Side-chain changes in a minibinder directed at a DUF3757 protein

The target is a DUF3757 domain-containing protein from Pseudomonadota, or possibly one domain of it. The site spans several strands and adjoining loops, where aromatic side chains lie among charged ones. All structures and outcomes described here are computed, and none rests on a binding measurement.

Target sequence: MYISKKLTVFFSVLSVINTVYAEDHFCPSADLVKKNEKNVQAWENNKLYWQIGYRGWPYAEQIGFDQAFFFPKTHKLDCRYKWINPQQPGTYLWTSVLLSPDANAIVEVSGTNWSKKEDFYNCTSGRPETCAFKIKLKKTP

Starting minibinder, 94 residues: MIKAKLILIDKNGEESEIQIEIKKFGDEYYMILKSPKSENPLFFEYLASVYQSLFKAIKKGKDEFEKALRKTVKKFEKDYNRKLKSLEFSEEED

The predicted pose of the binder on its target:
């Protein structure tokens, strides 16, 4: 009747489980990008700020998510959206939506859908929710 | 409409062509990026990063836009070890 060591270990494990992890973030939906395609200011989506980097043709009727990019050298997270161009078949038109920079934040790609290339990471899995990234605040000494 | 056509050479000697078209709709400008065969994600990131500065330059005139674009390409050449083979500008009514 001396099995008290299990109780001590159980409490220690519970303390470790309470560690908080940074949440996953995603590129905006194509619909939200279309709604904001003429907006010259940064706009909010899910507590993050986004801004149009360059604009596709303003009268394209359809826009779809193409892929996400992360560029370590410039520390940029860039969401790319493609347009169907009925005027020039075989020509691709893209809209770039950049995560607004935050000097106090570190961006990290998350999950298994990112491919590492020499100068960037990309995520071509086809939907924003499959291209996760994390935002971590920089620690100051 | 202002057009720019760039030929860039990567570190392996491979060429890529990028066409940039600046169109005006009302009081707003739109930048259309075209690549006949493949996307050039690195250069497009540079353009996206300076998009507002390029539009400020184009409002001042064609010469200021050309200067701003050449500055962007020069920085890209240094940062990613690329070479500009050619950069041609043209202007068309549209």
């Amino acid at each position: 009747m001396y099995i008290s060591k299990k109780l001590t270990v159980f409490f220690s494990v519970l303390s470790v489980i309470n560690t908080v992890y940074a949440e996953d973030h995603f590129c905006p939906s194509a619909d939200l990008v279309k709604k904001n395609e003429k907006n010259v200011q940064a706009w909010e989506n899910n507590k993050l700020y986004w801004q149009i980097g360059y604009r596709g043709w303003p009268y394209a009727e359809q826009i779809g998510f193409d892929q996400a990019f992360f560029f370590p050298k410039t520390h940029k997270l860039d969401c790319r959206y493609k347009w169907i161009n009925p005027q020039q078949p075989g020509t691709y038109l893209w809209t770039s939506v950049l995560l607004s920079p935050d000097a106090n934040a570190i961006v990290e790609v998350s999950g298994t859908n990112w491919s590492k290339k020499e100068d960037f990471y990309n995520c071509t899995s086809g939907r924003p929710e499959t291209c996760a990234f994390k935002i971590k605040l920089k620690k100051t000494p | 409409m202002i057009k720019a056509k760039l030929i860039l050479i990567d570190k392996n000697g491979e060429e890529s062509e990028i066409q940039i078209e600046i169109k005006k709709f009302g009081d707003e400008y739109y930048m259309i990026l075209k690549s006949p065969k493949s996307e050039n994600p690195l250069f497009f990131e540079y353009l996206a990063s300076v998009y507002q500065s390029l539009f400020k330059a184009i409002k001042k005139g064609k010469d200021e836009f050309e200067k701003a674009l050449r500055k962007t390409v020069k920085k890209f050449e240094k940062d990613y070890n690329r070479k500009l083979k050619s950069l041609e500008f043209s202007e068309e009514e549209d």

Initially, binder strand 3 lies against target Tyr54 to Pro58, while helix 1 covers target Gly53, Phe69, Phe71 and Trp94. Helix 2 and nearby loops reach target Lys73, Glu118 and Asp119. All changes are in the binder. Each candidate is built from and compared with the reference, the best design so far.

The first candidate, p.Lys11Arg + p.Phe44Lys + p.Glu45Gln, ranks higher than the start and becomes the reference. In a binder loop, Arg11 keeps lysine's salt bridge to target Glu118 and also engages Asp119, plausibly because its broad guanidinium group can span neighbouring carboxylates. On helix 1, Lys44 retains phenylalanine's contact with target Trp94 but not Tyr54. Binder Gln45 stays against target Phe71 and Lys76, without glutamate's hydrogen bond to Thr74. No change can be credited individually.

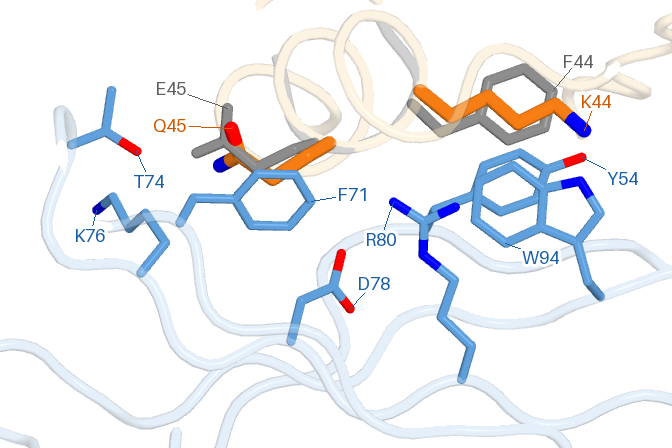
p.Glu45Gln and p.Phe44Lys near target Phe71, Lys76 and Trp94, with old side chains gray, new ones orange and target residues blue. These views use one predicted model apiece and draw its polar contacts as dashes; a bond that most other predictions lack is treated as absent in the text.

With p.Lys44Leu + p.Ala48Thr + p.Tyr80Val, the design ranks far lower and cannot be placed reliably on the target. In the reference, binder Lys44 meets target Trp94, Ala48 lies against target Gly53, and Tyr80 on helix 2 touches target Lys73 and Asp119. Alanine facing glycine allows a close approach, which branched threonine may obstruct.

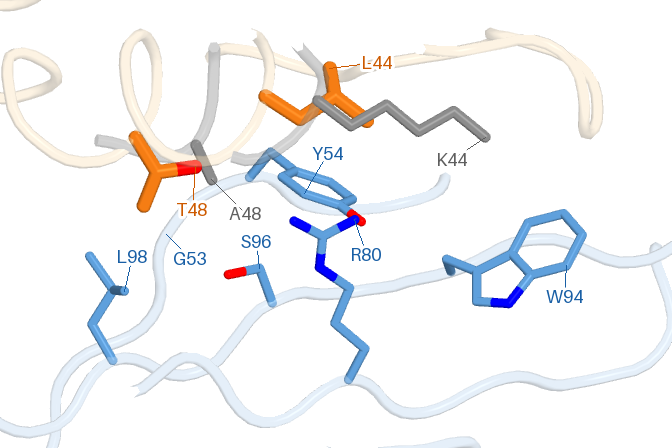
p.Ala48Thr and p.Lys44Leu beside target Gly53, Tyr54 and Trp94.

Candidate p.Met31Phe + p.Lys44Phe + p.Asp79Glu underperforms greatly in silico. Yet binder position 31 on strand 3 still contacts target Tyr54, position 44 still meets target Trp94, and position 79 keeps its backbone hydrogen bond to target Lys73. The contacts do not explain the drop.

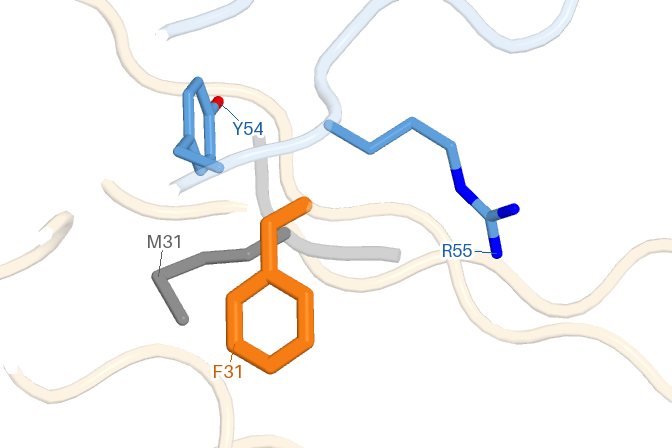
p.Met31Phe beside target Tyr54 and Arg55.

The combination p.Phe25Tyr + p.Gly26Asn + p.Leu42Glu is expected to be a stronger binder and is carried forward. On strand 2, Tyr25 rests against target Trp57 and Pro58, where phenylalanine had no lasting contact; loop position 26 stays unengaged. On helix 1, Glu42 keeps leucine's contact with target Phe71, despite bringing a like charge near Asp119. Binder Met31 gains a backbone-to-backbone hydrogen bond with target Arg55, while Tyr30 and Ile32 reach target Gly56 and Leu93, respectively. Closer seating of the strands may outweigh the loss of target Trp94 contacts by binder Leu33 and Lys44.

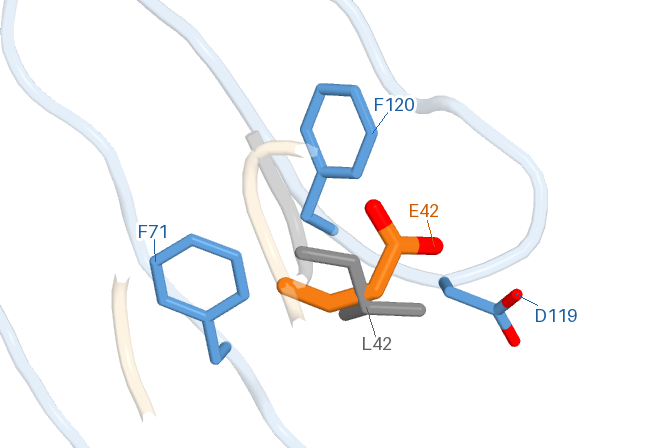
p.Leu42Glu among target Phe71, Asp119 and Phe120.

By the model, p.Arg11Lys + p.Met31Phe + p.Lys34Leu is less likely to bind. Binder Lys11 pairs with target Glu118 but no longer Asp119, consistent with arginine better suiting this acidic loop. Binder Phe31 adds packing against target Tyr54, and position 34 has no persistent partner before or after. Binder Ile32 also loses target Leu93, and binder Tyr51 loses its hydrogen bond to the target Arg55 backbone.

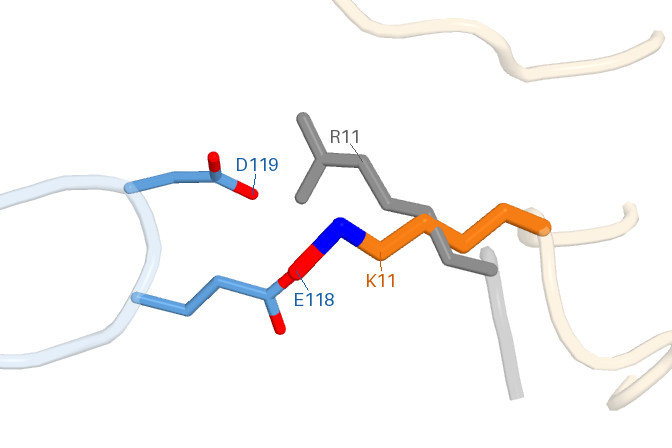
p.Arg11Lys opposite target Glu118 and Asp119.

Candidate p.Tyr25Phe + p.Tyr30Trp + p.Leu33Gln ranks far lower, with no dependable binding geometry. In the reference, binder Tyr25 and Tyr30 together cover target Arg55 to Pro58, and binder Leu33 meets target Tyr54. The larger indole may fit poorly against that loop, and polar glutamine may be a poor substitute for leucine beside an aromatic ring.

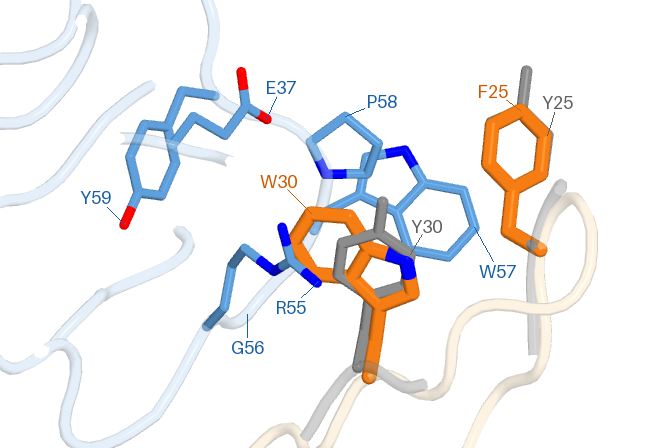
p.Tyr30Trp and p.Tyr25Phe overlaid on the reference pose, near target Arg55, Trp57 and Pro58.

For p.Tyr30Ala + p.Pro41Lys + p.Tyr46Phe, the prediction is much weaker binding and an uncertain placement. Alanine removes the binder ring that covers target Arg55 to Pro58. Binder Pro41, on helix 1, normally nestles among target Phe69, Phe71 and Phe120, a nonpolar cluster that probably suits a compact ring better than a long, charged chain. Binder Tyr46, which contacts target Thr74 in the reference, loses its hydroxyl.

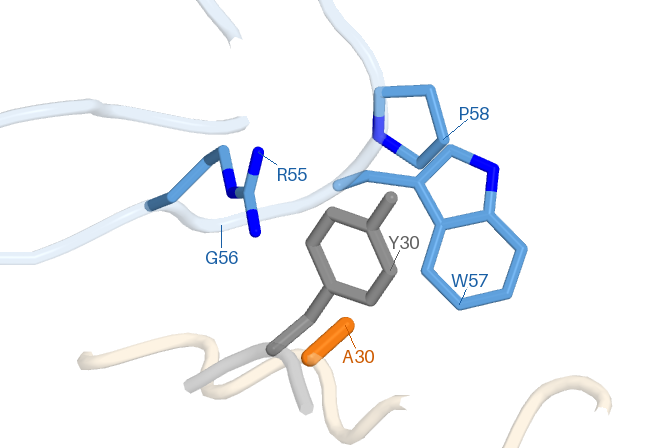
p.Tyr30Ala overlaid on the reference pose, beside target Arg55 to Pro58.

The set p.Pro41Lys + p.Glu42Lys + p.Tyr80Phe underperforms by a wide margin in silico and yields no convincing complex. Lysine at binder position 42 could in principle relieve repulsion from target Asp119, but any benefit may be overwhelmed by losing proline from the aromatic cluster. Removing the hydroxyl of binder Tyr80, beside target Lys73 and Asp119, could also contribute.

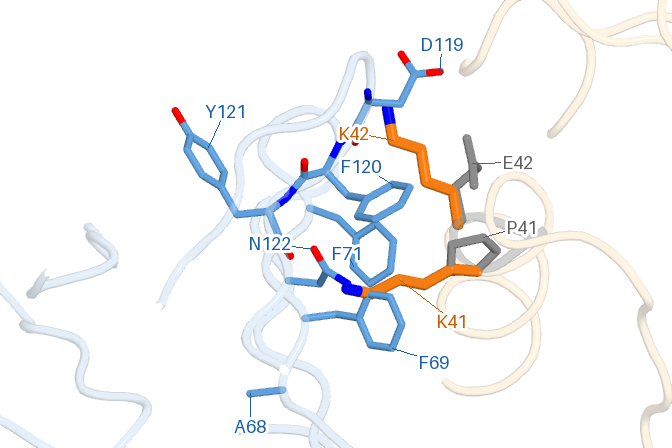
p.Pro41Lys and p.Glu42Lys overlaid on the reference pose, near target Phe69, Phe71, Asp119 and Phe120.

Candidate p.Ala48Leu + p.Tyr51Arg + p.Tyr80Glu is far less likely to bind, by the model, and its position is unresolved. In the reference, binder Ala48 fits against target Gly53, Tyr54 and Leu98, while binder Tyr51 lies along target Gly53 to Arg55. Leucine may crowd this surface. Arginine would bring a like charge toward target Arg55, as would glutamate toward target Asp119.

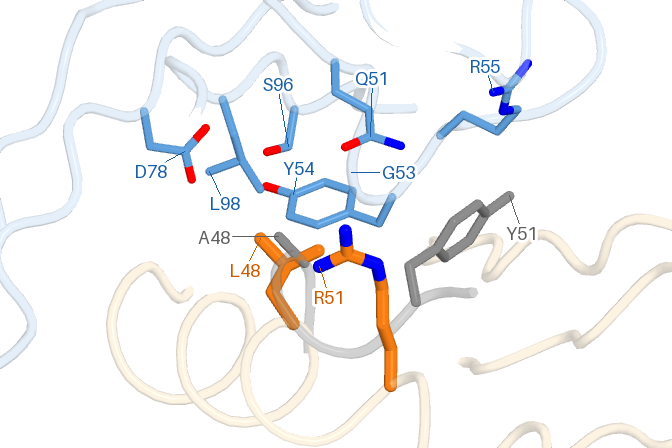
p.Ala48Leu and p.Tyr51Arg near target Gly53, Tyr54, Arg55 and Leu98.

With p.Ile7Thr + p.Met31Phe + p.Leu33Ile, the design outperforms the reference in silico and replaces it. Where leucine only rested against target Tyr54, binder Ile33 packs against and forms backbone hydrogen bonds to both Tyr54 and Trp94. Binder position 31 trades its backbone bond with target Arg55 for one to Tyr54, and Thr7 on strand 1 stays out of contact. Some interactions lapse, including the salt bridge from binder Glu28 to target Arg55. Beta-branched isoleucine favors strand geometry and may help present the backbone to the target's aromatic side chains. Phe31 also occurs in lower-ranking candidates, so it does not ensure a gain.

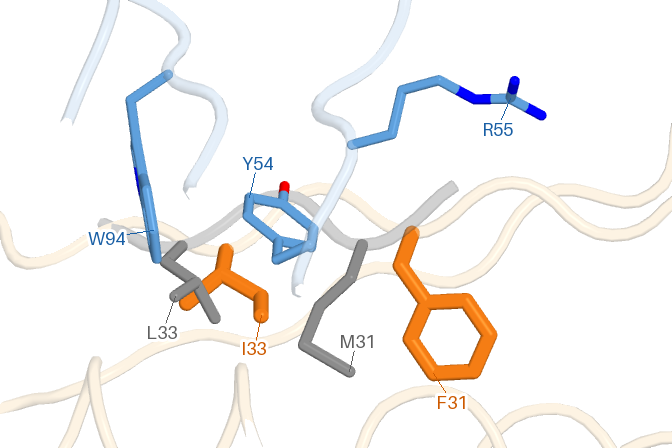
p.Met31Phe and p.Leu33Ile beside target Tyr54, Arg55 and Trp94.

The combination p.Asp10Lys + p.Leu69Phe + p.Lys75Glu ranks far lower. None of these positions, on strand 1 and helix 2, holds a target contact before or after. The binder nevertheless shifts: its Glu42 gains a hydrogen bond to target Thr74, while its Arg11 loses the salt bridges to target Glu118 and Asp119. The effect appears to be indirect.

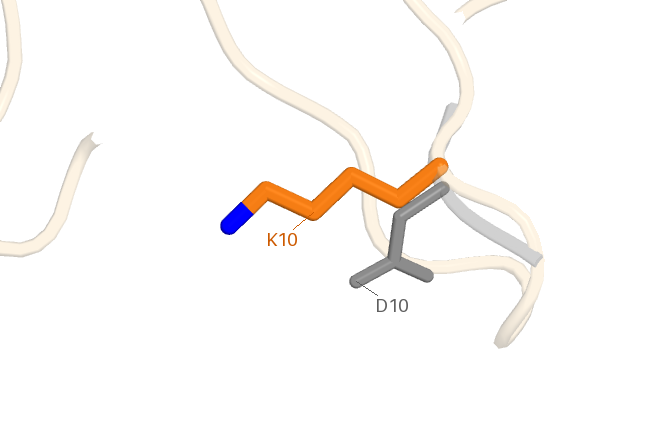
p.Asp10Lys with the old binder overlaid on the new pose and no target residue close enough to draw.

Candidate p.Asp10Lys + p.Gln19Glu + p.Lys75Glu is expected to be a weaker binder. Neither the old nor the new side chains engage the target steadily. Binder strand 3 regains its contacts with target Arg55 but gives up its backbone hydrogen bonds to Tyr54 and Trp94, which suggests that the latter arrangement is preferable.

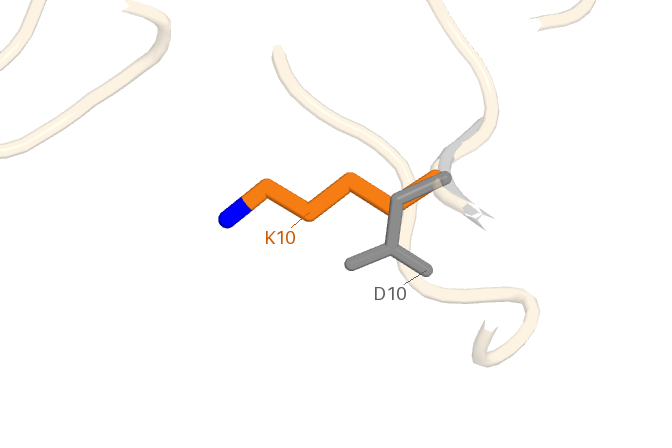
p.Asp10Lys, with no target residue within drawing distance.

In silico, p.Asp10Lys + p.Arg11Lys + p.Ile22Val underperforms. Binder Lys11 keeps none of arginine's contacts with target Glu118 and Asp119, and binder positions 10 and 22 remain outside the interface. Strand 3 again recovers contacts with target Arg55 while losing its backbone bonds to Tyr54 and Trp94. Either loss could account for the decline.

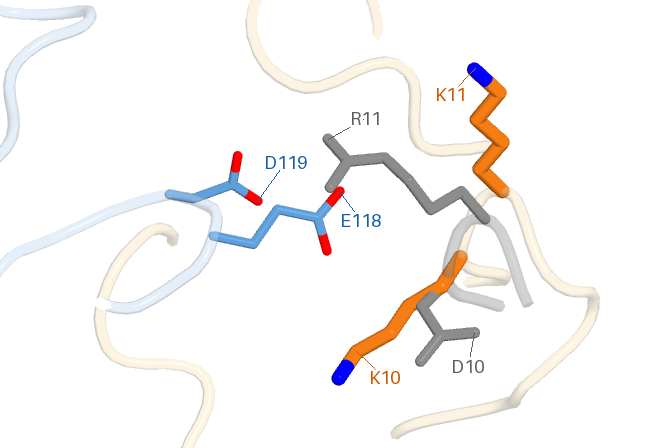
p.Arg11Lys and p.Asp10Lys near target Glu118 and Asp119.

The set p.Glu21Leu + p.Ser35Asn + p.Ser38Asn ranks lower. The original residues have no stable target partners, nor does Leu21 on strand 2. Both new loop asparagines graze target Trp94, and Asn38 also brushes target Gln67. These marginal contacts apparently fail to compensate as binder Tyr30 leaves target Trp57 and binder Phe31 and Ile33 lose their backbone bonds to target Tyr54.

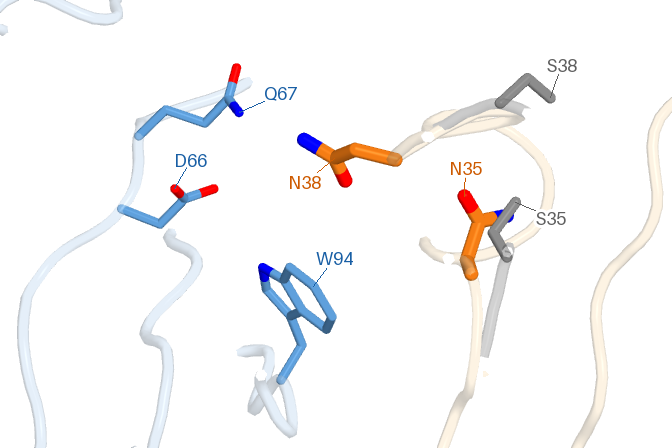
p.Ser35Asn and p.Ser38Asn near target Asp66, Gln67 and Trp94.

By the model, p.Asp10Lys + p.Asn40Leu + p.Leu69Phe is much less likely to bind. The binder adopts a different pose, although none of these positions contacts the target consistently in either design. Both candidates carrying Phe69 fall sharply, so extra bulk on helix 2 may disturb the binder itself, but both also carry Lys10 and the cause remains open.

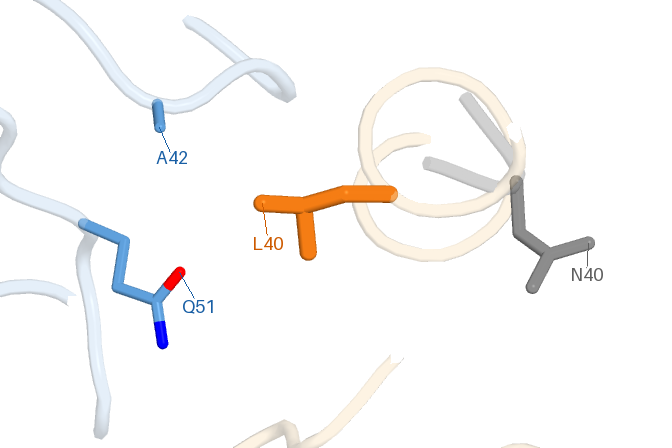
p.Asn40Leu with the old binder overlaid on the new pose, near target Ala42 and Gln51.

Candidate p.Lys44Met + p.Ala48Val + p.Tyr51Phe is expected to be a far weaker binder, with no trustworthy docked arrangement. In the reference, these helix 1 positions cover target Trp94, Gly53 and Tyr54. All the changes increase hydrophobicity, but valine, like threonine earlier, may be too wide to sit opposite the glycine.

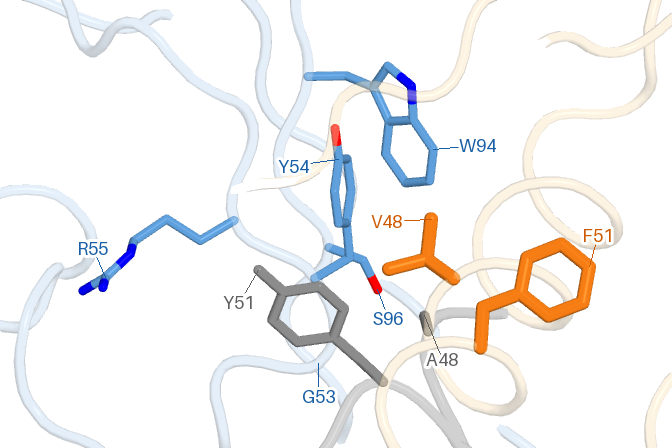
p.Ala48Val and p.Tyr51Phe overlaid on the reference pose, near target Gly53, Tyr54 and Trp94.

With p.Tyr30Ile + p.Gln45Asp + p.Ala48Tyr, the design ranks far lower and finds no well-defined position. Isoleucine removes the binder ring lying against target Trp57. Aspartate may be too short to reproduce glutamine's packing against target Phe71 and Lys76 and its hydrogen bond to Thr74, present in this reference. Tyrosine probably overfills the space beside target Gly53.

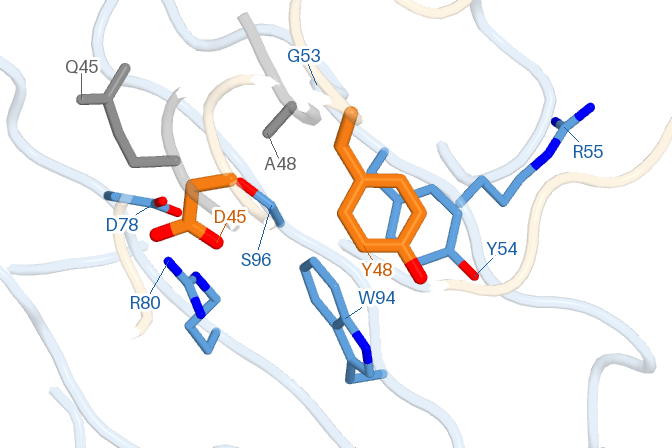
p.Gln45Asp and p.Ala48Tyr overlaid on the reference pose, near target Gly53, Tyr54, Asp78 and Trp94.

The best design overall ranks far higher than the start and has a confidently predicted interface. It carries p.Ile7Thr + p.Lys11Arg + p.Phe25Tyr + p.Gly26Asn + p.Met31Phe + p.Leu33Ile + p.Leu42Glu + p.Phe44Lys + p.Glu45Gln.

Final sequence: MIKAKLTLIDRNGEESEIQIEIKKYNDEYYFIIKSPKSENPEFKQYLASVYQSLFKAIKKGKDEFEKALRKTVKKFEKDYNRKLKSLEFSEEED

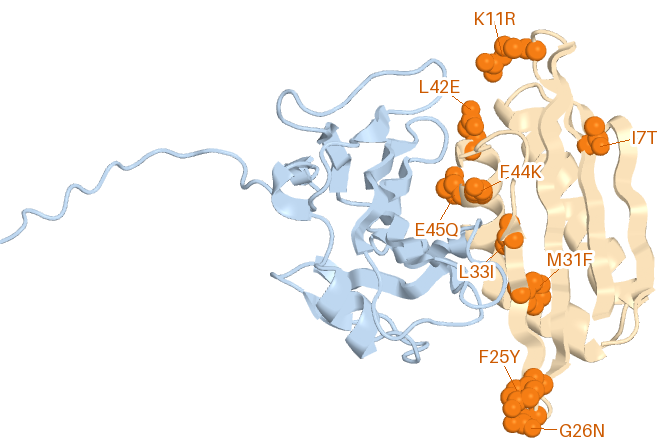
The final complex, with the target pale blue, the binder pale orange and side chains that differ from the start as orange spheres.

Because every change is tested in combination, preferences at single positions are inferences. The predictions favor a binder strand that offers Tyr30 and Ile32 to target Trp57, with Phe31 and Ile33 presenting backbone to target Tyr54 and Ile33 also engaging target Trp94. On helix 1 they favor compact Pro41 in the target's phenylalanine cluster, small Ala48 and aromatic Tyr51 over target Gly53, Lys44 against target Trp94, and Gln45 beside target Phe71, Thr74 and Lys76. The target's acidic Glu118 and Asp119 loop is met by binder Arg11 and Arg82, with binder Tyr80 contacting target Lys73 and Asp119.

The predictions disfavor candidates that enlarge binder Ala48, put lysine in place of Pro41 or Arg11, or replace Tyr30, Tyr51 or Tyr80. They also disfavor combinations containing p.Asp10Lys, especially with p.Leu69Phe, so positions outside the interface cannot be assumed free to vary.